User: Which surface of the target does this nanobody cover? The target is a four helix bundle protein from Bacteroidota, possibly one domain of it.

Target sequence: MSFQDFTKLDVWIFARKVTNSIYTLTKKFPSSEQFGLTNQMRRCAVSVPSNIAEGCGRHTTKGKLVFFYISRGSLFELETQLYISLDQNFIDEIVFSEALEEIQASKKLLNGFINYFKKLEDGK

Starting nanobody: QLQLVESGGGLVQAGGSLRLSCTASGSTYSMGWFRQGPGKEREFVAVIYWELGITYYVDSVKGRFTISRDNAKNTLYLQMNSLKSEDTAVYYCAASVGPLYWMEYWGKGTRVTVSS

Computed backbone of the complex, before any changes:
Amino acid sequence: MSFQDFTKLDVWIFARKVTNSIYTLTKKFPSSEQFGLTNQMRRCAVSVPSNIAEGCGRHTTKGKLVFFYISRGSLFELETQLYISLDQNFIDEIVFSEALEEIQASKKLLNGFINYFKKLEDGK
Amino acid sequence: QLQLVESGGGLVQAGGSLRLSCTASGSTYSMGWFRQGPGKEREFVAVIYWELGITYYVDSVKGRFTISRDNAKNTLYLQMNSLKSEDTAVYYCAASVGPLYWMEYWGKGTRVTVSS
């Protein structure tokens, strides 16, 4: 498998699953949040797999890492927004815990992916 | 080449339990289970990233199946409880050796038949 086939990467596959989960849970948000938290969470969730794919298309390891870091930043932002969703009672604790588990798994996979490329860059 | 050998398949009644095993010939980054039911495409069941502490399951098996690993035996397990006829399939062990390619290596499969 090559980096050009990013659809085979587990980090991308699970980021896509996180995105789907966010779209599902935000369908139940109040319509008043259409341009607020609903929009912000969906954009942030989409950014995670999108930046993984973008990094895979970059030529150099350093260039790849720029986008993988952006993707990780989006995961931290999304986690914050999930907590806010719970605080506002837009989701219950069961929905929150399930989504948080997916976000945390995606963060761990992405960190492992990033660390692999960091070692390649550092070994120069 | 990493080799994966499954065992533990068989015939079991609905509501019963079965444990699948998969022995790997070397180190792995992730290991998991996939299955292919009659007339269906191969589908993901569960994966473990043992050094990262992550397990993941397809929704249809959550709460019924447990994936685990015995590092001393280099063996992956799938404990299947509360089996349903829909779980009838050939179960495949799969593994990756690094983060660059998901499920690069595959076993030959072990058949599980759940009778009603």
């Amino acid at each position: 498998m090559s980096f050009q086939d990013f659809t085979k990467l587990d980090v991308w596959i699970f980021a896509r699953k996180v995105t789907n989960s966010i779209y599902t849970l935000t369908k139940k948000f109040p319509s008043s949040e259409q341009f607020g938290l609903t929009n912000q969470m969906r954009r942030c969730a989409v950014s995670v797999p999108s930046n993984i794919a973008e990094g895979c298309g970059r030529h150099t390891t350093k260039g790849k890492l720029v986008f993988f870091y952006i993707s990780r930043g989006s995961l931290f932002e999304l986690e914050t927004q999930l907590y806010i969703s719970l605080d506002q009672n837009f989701i219950d604790e069961i929905v929150f815990s399930e989504a948080l588990e997916e976000i945390q798994a995606s963060k761990k996979l992405l960190n492992g992916f990033i660390n692999y490329f960091k070692k390649l860059e550092d070994g120069k | 080449q990493l080799q994966l050998v499954e065992s533990g398949g068989g015939l079991v009644q609905a509501g019963g339990s079965l444990r699948l095993s998969c022995t790997a010939s070397g180190s792995t980054y992730s290991m998991g289970w996939f299955r292919q039911g009659p007339g269906k495409e191969r589908e993901f069941v569960a994966v473990i990233y043992w050094e990262l502490g992550i397990t993941y399951y397809v929704d249809s098996v959550k709460g019924r199946f447990t994936i685990s690993r015995d590092n001393a035996k280099n063996t992956l397990y799938l404990q299947m409880n509360s089996l349903k006829s829909e779980d009838t399939a050939v179960y495949y062990c799969a593994a990756s050796v690094g983060p660059l390619y998901w499920m690069e290596y595959w076993g030959k499969g072990t058949r599980v038949t759940v009778s009603s």

Model: It covers a mostly helical surface where the two ends of the target chain lie together. The early part of the target supplies Met1, Phe3, Lys8, Asp10, Ile13 and Phe14, and the late part supplies Ala105, Lys108, Leu109, Phe113, Tyr116 and Phe117. The nanobody meets this largely hydrophobic patch with Tyr49, Leu52, Ile54 and Tyr56 in and around CDR2, and with Pro99, Leu100, Tyr101 and Trp102 in CDR3. Numbering is sequential along each chain and follows no antibody scheme.

All structures and binding outcomes here are computed, not measured. Each variant is compared with the template, meaning the best design so far.

User: What does Y101I do to the starting nanobody?

Model: Y101I is predicted to improve binding greatly, and this variant becomes the template. The binder's Tyr101 rests against the target's Met1, whereas Ile101 has no lasting contact with the target. The binder's Pro99 also loses touch with the target's Phe113. The contacts therefore don't explain the gain. A smaller, branched side chain may suit the shape of the loop better, but that is an inference.

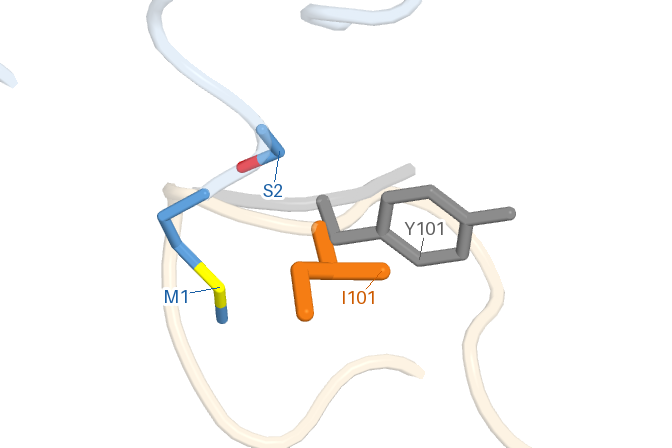
Y101I is shown with the old side chain in gray, the new one in orange, and the target's Met1 and Ser2 in blue. The close-ups each come from a single predicted structure, whose polar contacts are dashed; the text counts only contacts that most of the models share.

User: What about Y49T together with I101L?

Model: The pair is predicted to impair binding severely, so neither mutation is kept. In the template, the binder's Tyr49 hydrogen-bonds to the target's Asp10 and lies against both that residue and Leu109. The variant cannot be placed reliably on the target, leaving no new contacts to read. Threonine is probably too short to do the tyrosine's job, though this variant cannot separate the two mutations.

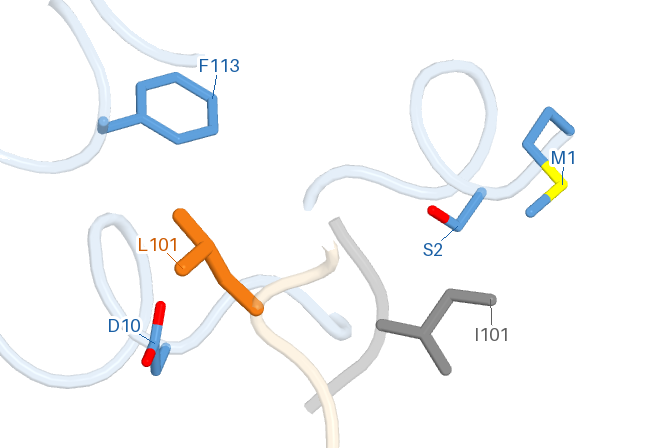
I101L is shown near the target's Met1, Ser2, Asp10 and Phe113, with the variant laid onto the template's pose.

User: How does Y49F fare?

Model: Y49F is predicted to impair binding sharply, and the template stands. The binder's Phe49 still touches the target's Asp10 and Leu109 and also reaches Phe14, but the hydrogen bond to Asp10 is gone. Phenylalanine is tyrosine without the hydroxyl, which suggests that this polar link to the aspartate matters more than the added ring contact.

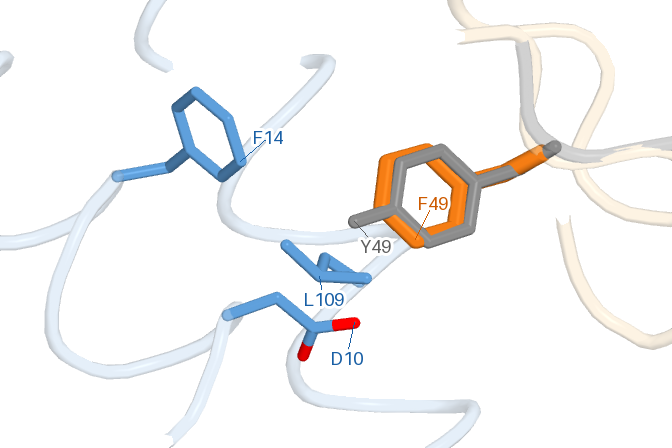
Y49F is shown with the target's Asp10, Phe14 and Leu109.

User: What happens with L100F?

Model: This mutation is predicted to impair binding by a wide margin and is dropped. The binder's Leu100 sits against the target's Tyr116 and Phe117, while Phe100 meets Phe3 and Leu9 in a shifted pose. The binder's Leu52 gains contact with the target's Gly112, and its Pro99 gains Phe113 and a backbone hydrogen bond to Asp10. However, the binder's Trp102 comes away from the target's Asp10, Ile13 and Phe14. Unseating that large hydrophobic side chain plausibly outweighs the gains.

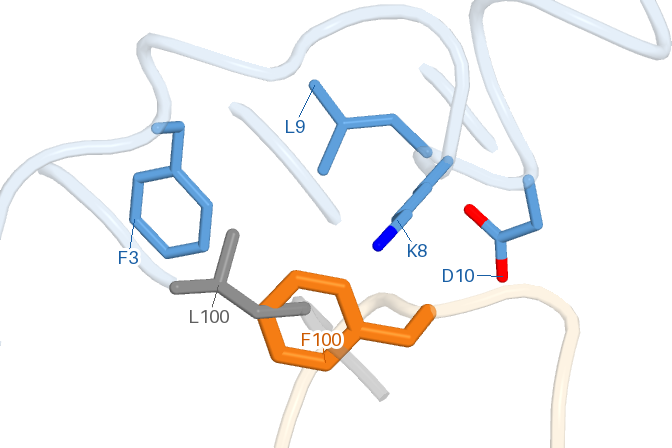
L100F is shown with the target's Phe3, Lys8, Leu9 and Asp10, with the old binder laid onto the new pose.

User: And L52R combined with L100F?

Model: Together they are predicted to impair binding heavily, leaving the template unchanged. The binder's Leu52 ordinarily touches the target's Leu109, and its Leu100 touches Tyr116 and Phe117, but the variant has no trustworthy bound arrangement. Arginine would bring a charge to a nonpolar contact. Still, L100F alone already fares poorly on this template, so the effect of L52R is unknown.

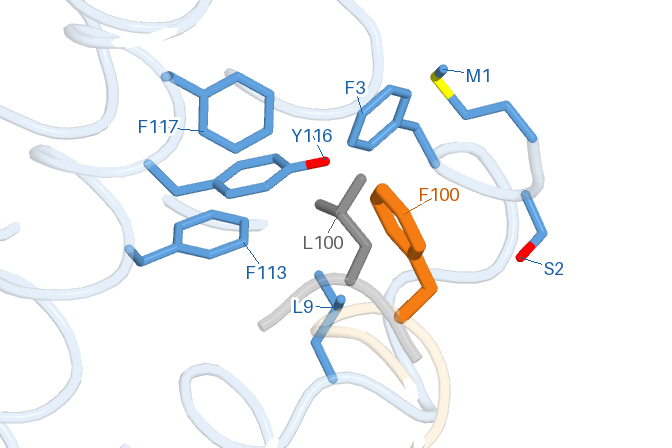
L100F is shown among the target's Phe3, Leu9, Phe113, Tyr116 and Phe117.

User: What does L100Y give?

Model: It is predicted to impair binding greatly, so Leu100 stays. No dependable pose emerges to show what replaces the leucine's contacts with the target's Tyr116 and Phe117. Taken with L100F, this suggests that the loop, as it stands in this template, has trouble seating a rigid aromatic ring here.

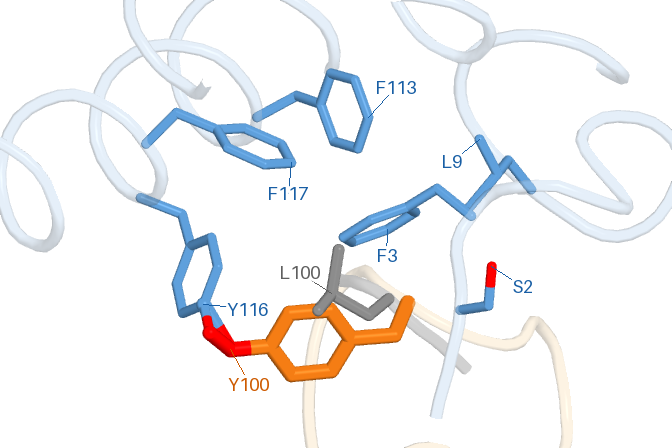
L100Y is shown beside the target's Phe3, Leu9, Phe113, Tyr116 and Phe117.

User: How about Y49K?

Model: Lysine here is predicted to impair binding severely and is not carried forward. The binder's Tyr49 engages the target's Asp10 and Leu109, whereas the placement of the Lys49 variant is too uncertain to interpret. Lysine could in principle pair with an aspartate, but a flexible charged chain is probably a poor substitute for a ring that covers nonpolar surface while holding a hydroxyl in position.

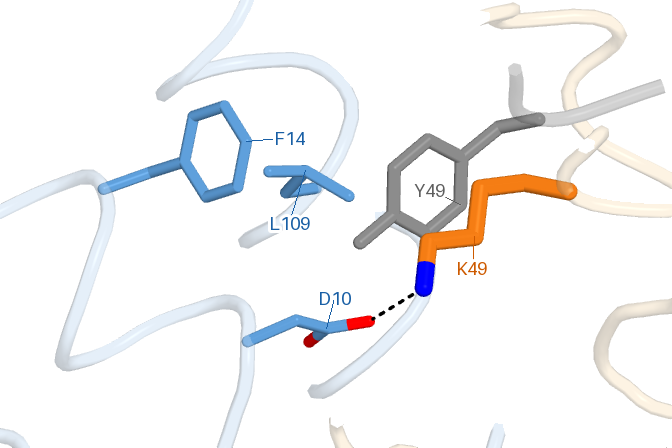
Y49K is shown with the target's Asp10, Phe14 and Leu109.

User: What is the outcome for I101P?

Model: I101P is predicted to impair binding strongly, and the template keeps its isoleucine. The binder's Ile101 has no steady target contact to lose, and the variant has no credible pose, so contacts offer no explanation. Proline restricts the backbone and removes an amide hydrogen, which might distort the loop that presents the binder's Leu100 and Trp102.

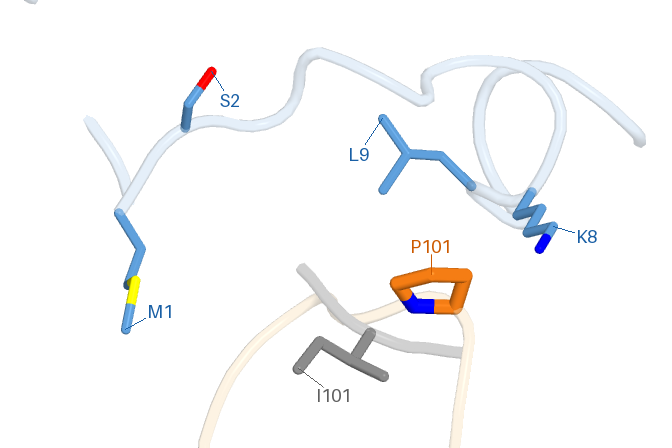
I101P is shown near the target's Met1, Ser2, Lys8 and Leu9.

User: And I54R?

Model: That mutation is predicted to impair binding greatly and is set aside. The binder's Ile54 nestles against Ala105, Lys108 and Leu109 on one target helix, while the arginine variant cannot be positioned with confidence. A positive charge likely suits neither the nonpolar alanine and leucine nor the neighbouring lysine.

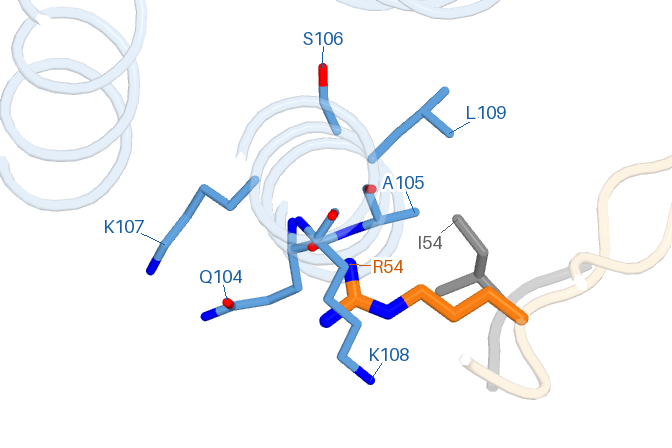
I54R is shown with the target's Ala105, Lys108 and Leu109, with the variant laid onto the template's pose.

User: What does L100G do?

Model: L100G is predicted to impair binding, though less drastically than the aromatic replacements, and the template holds. Glycine has no side chain to lay against the target's Tyr116 and Phe117. The pose shifts, and the binder's Gly100 and Trp102 form backbone hydrogen bonds with the target's Asp10 and Lys8, respectively. The binder's Tyr56 trades the target's Ala105 for Lys17. These backbone links apparently don't repay the lost hydrophobic contact.

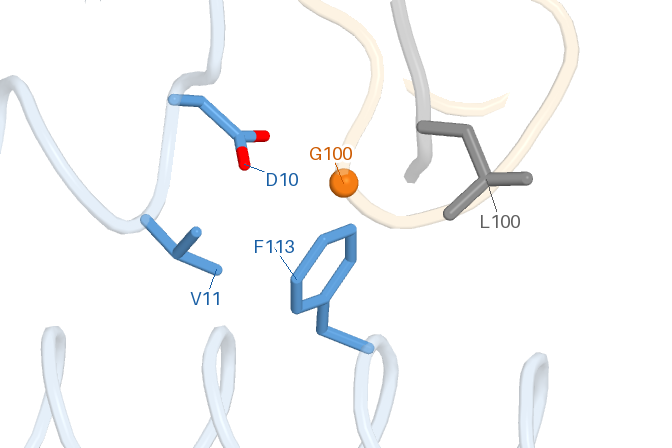
L100G is shown with the target's Asp10, Val11 and Phe113, with the old binder laid onto the new pose.

User: How does P99L turn out?

Model: The prediction is that it impairs binding severely, so it is not adopted. The binder's Pro99 leans on the target's Tyr116, and the leucine variant yields no reliable complex. Hydrophobic character alone seems insufficient here. Leucine may be too bulky, or may let the loop lose its shape.

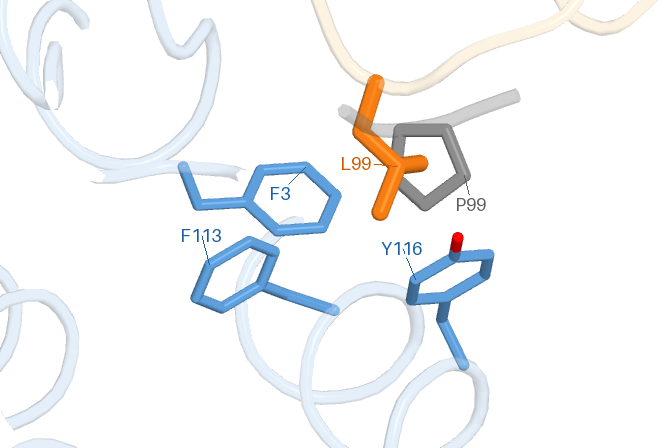
P99L is shown with the target's Phe3, Phe113 and Tyr116.

User: What about I54F?

Model: I54F is predicted to improve binding, and it joins Y101I in the template. The binder's Phe54 touches the same target residues as the isoleucine: Ala105, Lys108 and Leu109. Elsewhere, the binder's Tyr56 gains contact with the target's Glu101, and its Trp102 recovers the backbone hydrogen bond to Lys8 present in the starting complex. A broad ring probably covers the space over the small alanine more fully while keeping the contact nonpolar.

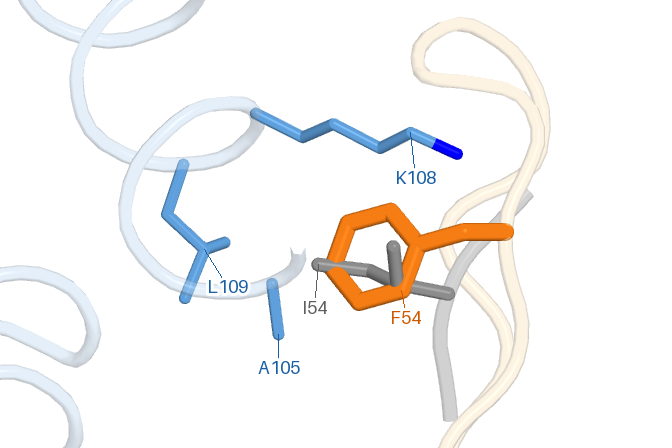
I54F is shown against the target's Ala105, Lys108 and Leu109.

User: What does P99N do on this template?

Model: It is predicted to impair binding, so the template is unchanged. Where the binder's Pro99 rests on the target's Tyr116, Asn99 only grazes it. The binder's Leu100 gains a backbone hydrogen bond with the target's Asp10 and a contact with Phe113. The loop seems to settle differently, without making up for the proline's packing or rigidity.

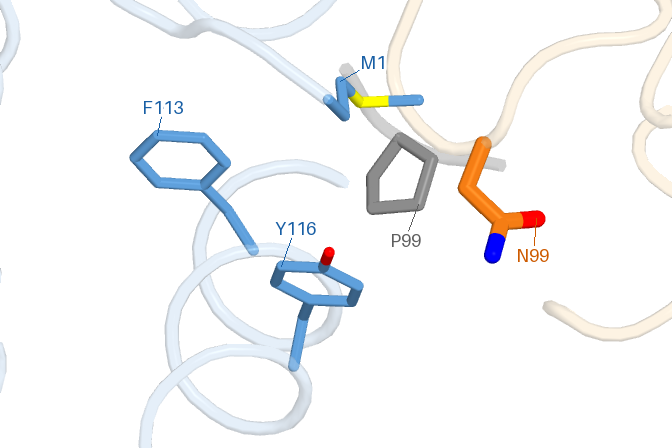
P99N is shown with the target's Met1, Phe113 and Tyr116.

User: And Y49E with F54D?

Model: This combination is predicted to impair binding greatly, and both mutations are discarded. It removes the binder's Tyr49 from the target's Asp10 and Leu109, and its Phe54 from Ala105, Lys108 and Leu109, with no convincing pose in return. Glutamate may be repelled by Asp10, and aspartate would be costly to bury on a mostly nonpolar patch, even near a lysine. Their shares of the loss can't be separated.

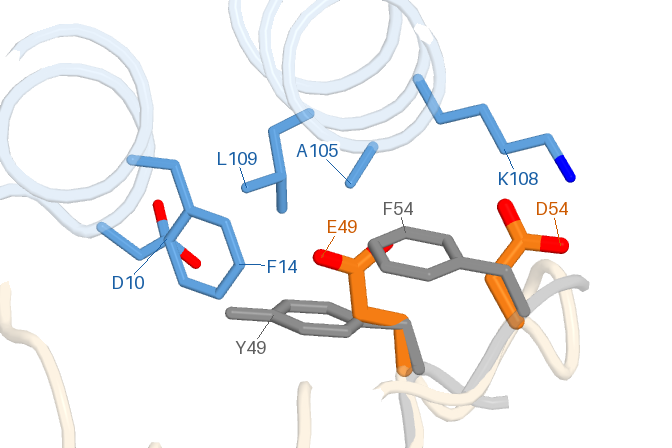
Y49E and F54D are shown with the target's Asp10, Phe14, Ala105, Lys108 and Leu109, with the variant laid onto the template's pose.

User: How does Y49F fare now that Phe54 is present?

Model: Once again it is predicted to impair binding sharply, and Tyr49 stays. The binder's Phe49 remains against the target's Asp10 and Leu109 but cannot make the hydrogen bond. A new contact between the binder's Leu100 and the target's Met1 doesn't compensate. The same result on two templates strengthens the inference that the hydroxyl is important.

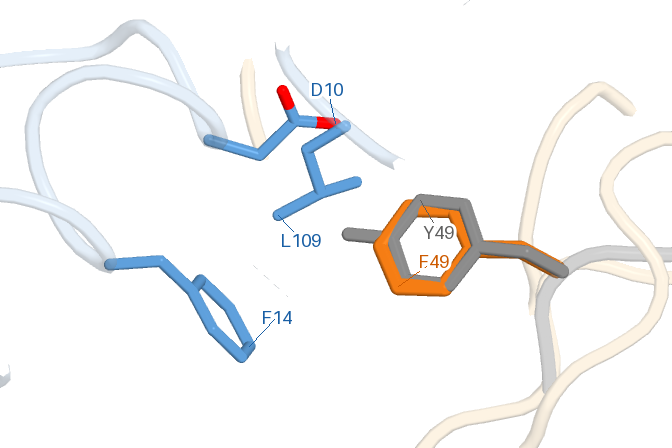
Y49F is shown beside the target's Asp10, Phe14 and Leu109.

User: What happens with P99N and L100F together?

Model: The pair is predicted to improve binding, and both mutations enter the template. The binder's Asn99 gives up the proline's contact with the target's Tyr116 and merely brushes Met1 and Phe3. Whereas the binder's Leu100 touches the target's Phe3, Tyr116 and Phe117, Phe100 lies among Phe3, Gly112, Phe113 and Tyr116 and makes a backbone hydrogen bond to Asp10. The binder's Tyr29 also gains a hydrogen bond to Asp10, and its Asp59 and Lys62 reach the target's Glu98 and Glu101, respectively. Its Leu52 leaves the target's Leu109.

Each mutation alone is unfavorable, although L100F alone is modelled only on the template with Ile54. One reading is that replacing proline frees the loop to seat the ring among the target's aromatic residues.

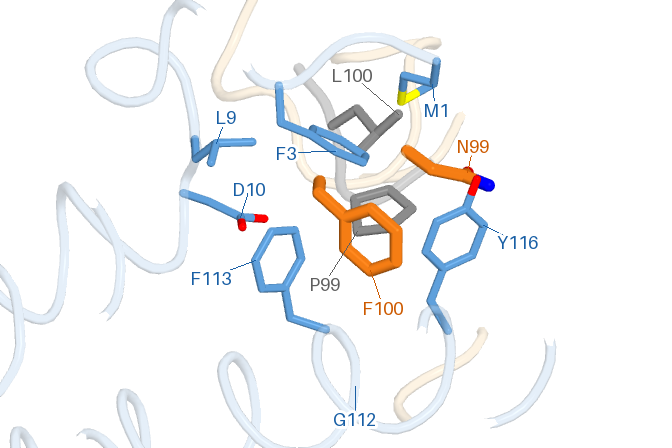
P99N and L100F are shown with the target's Met1, Phe3, Asp10, Gly112, Phe113 and Tyr116.

User: Which design is best overall?

Model: It is the one carrying I54F, P99N, L100F and Y101I. It is predicted to bind far better than the starting nanobody, and its interface is modelled with confidence.

Final nanobody: QLQLVESGGGLVQAGGSLRLSCTASGSTYSMGWFRQGPGKEREFVAVIYWELGFTYYVDSVKGRFTISRDNAKNTLYLQMNSLKSEDTAVYYCAASVGNFIWMEYWGKGTRVTVSS

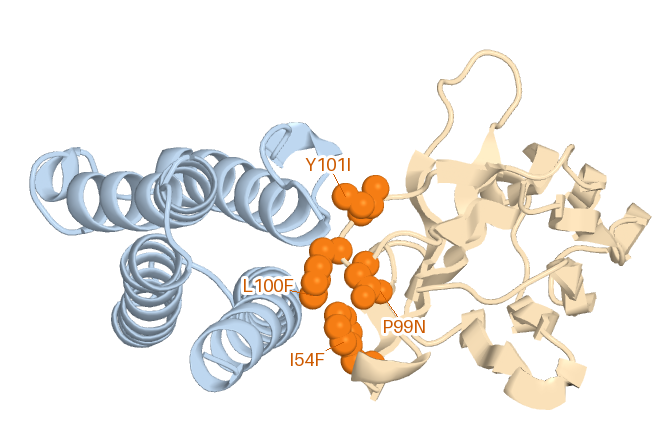
The whole final complex is shown with the target in pale blue, the binder in pale orange, and the side chains that differ from the start as orange spheres.

User: So what does this target want from a binder?

Model: The predictions favor aromatic side chains arranged around hydrogen bonds to the target's Asp10. At binder position 49 they favor tyrosine, whose ring meets the target's Leu109 while its hydroxyl reaches Asp10. At position 54 they favor a broad nonpolar ring over the target's Ala105, Lys108 and Leu109. Position 100 appears to need a hydrophobic side chain for the target's aromatic cluster, with phenylalanine favored only in the design that also has Asn99 and Phe54. Position 101 does best with isoleucine, perhaps through loop shape.

The binder's Tyr56 and Trp102 cover the target's Phe14, Trp102 pairs its backbone with the target's Lys8, and the binder's Lys62 forms a salt bridge with Glu101, though no variant tests these positions. Also untested is the binder's Asp59, which sits near like charges on the target's Glu98, Glu101 and Glu102.

The predictions disfavor removing the hydroxyl at 49, placing charges at 49 or 54, glycine or tyrosine at 100, proline at 101, and replacing Pro99 on its own. They favor choosing positions 99 and 100 together, since the side chain that suits one appears to depend on the other.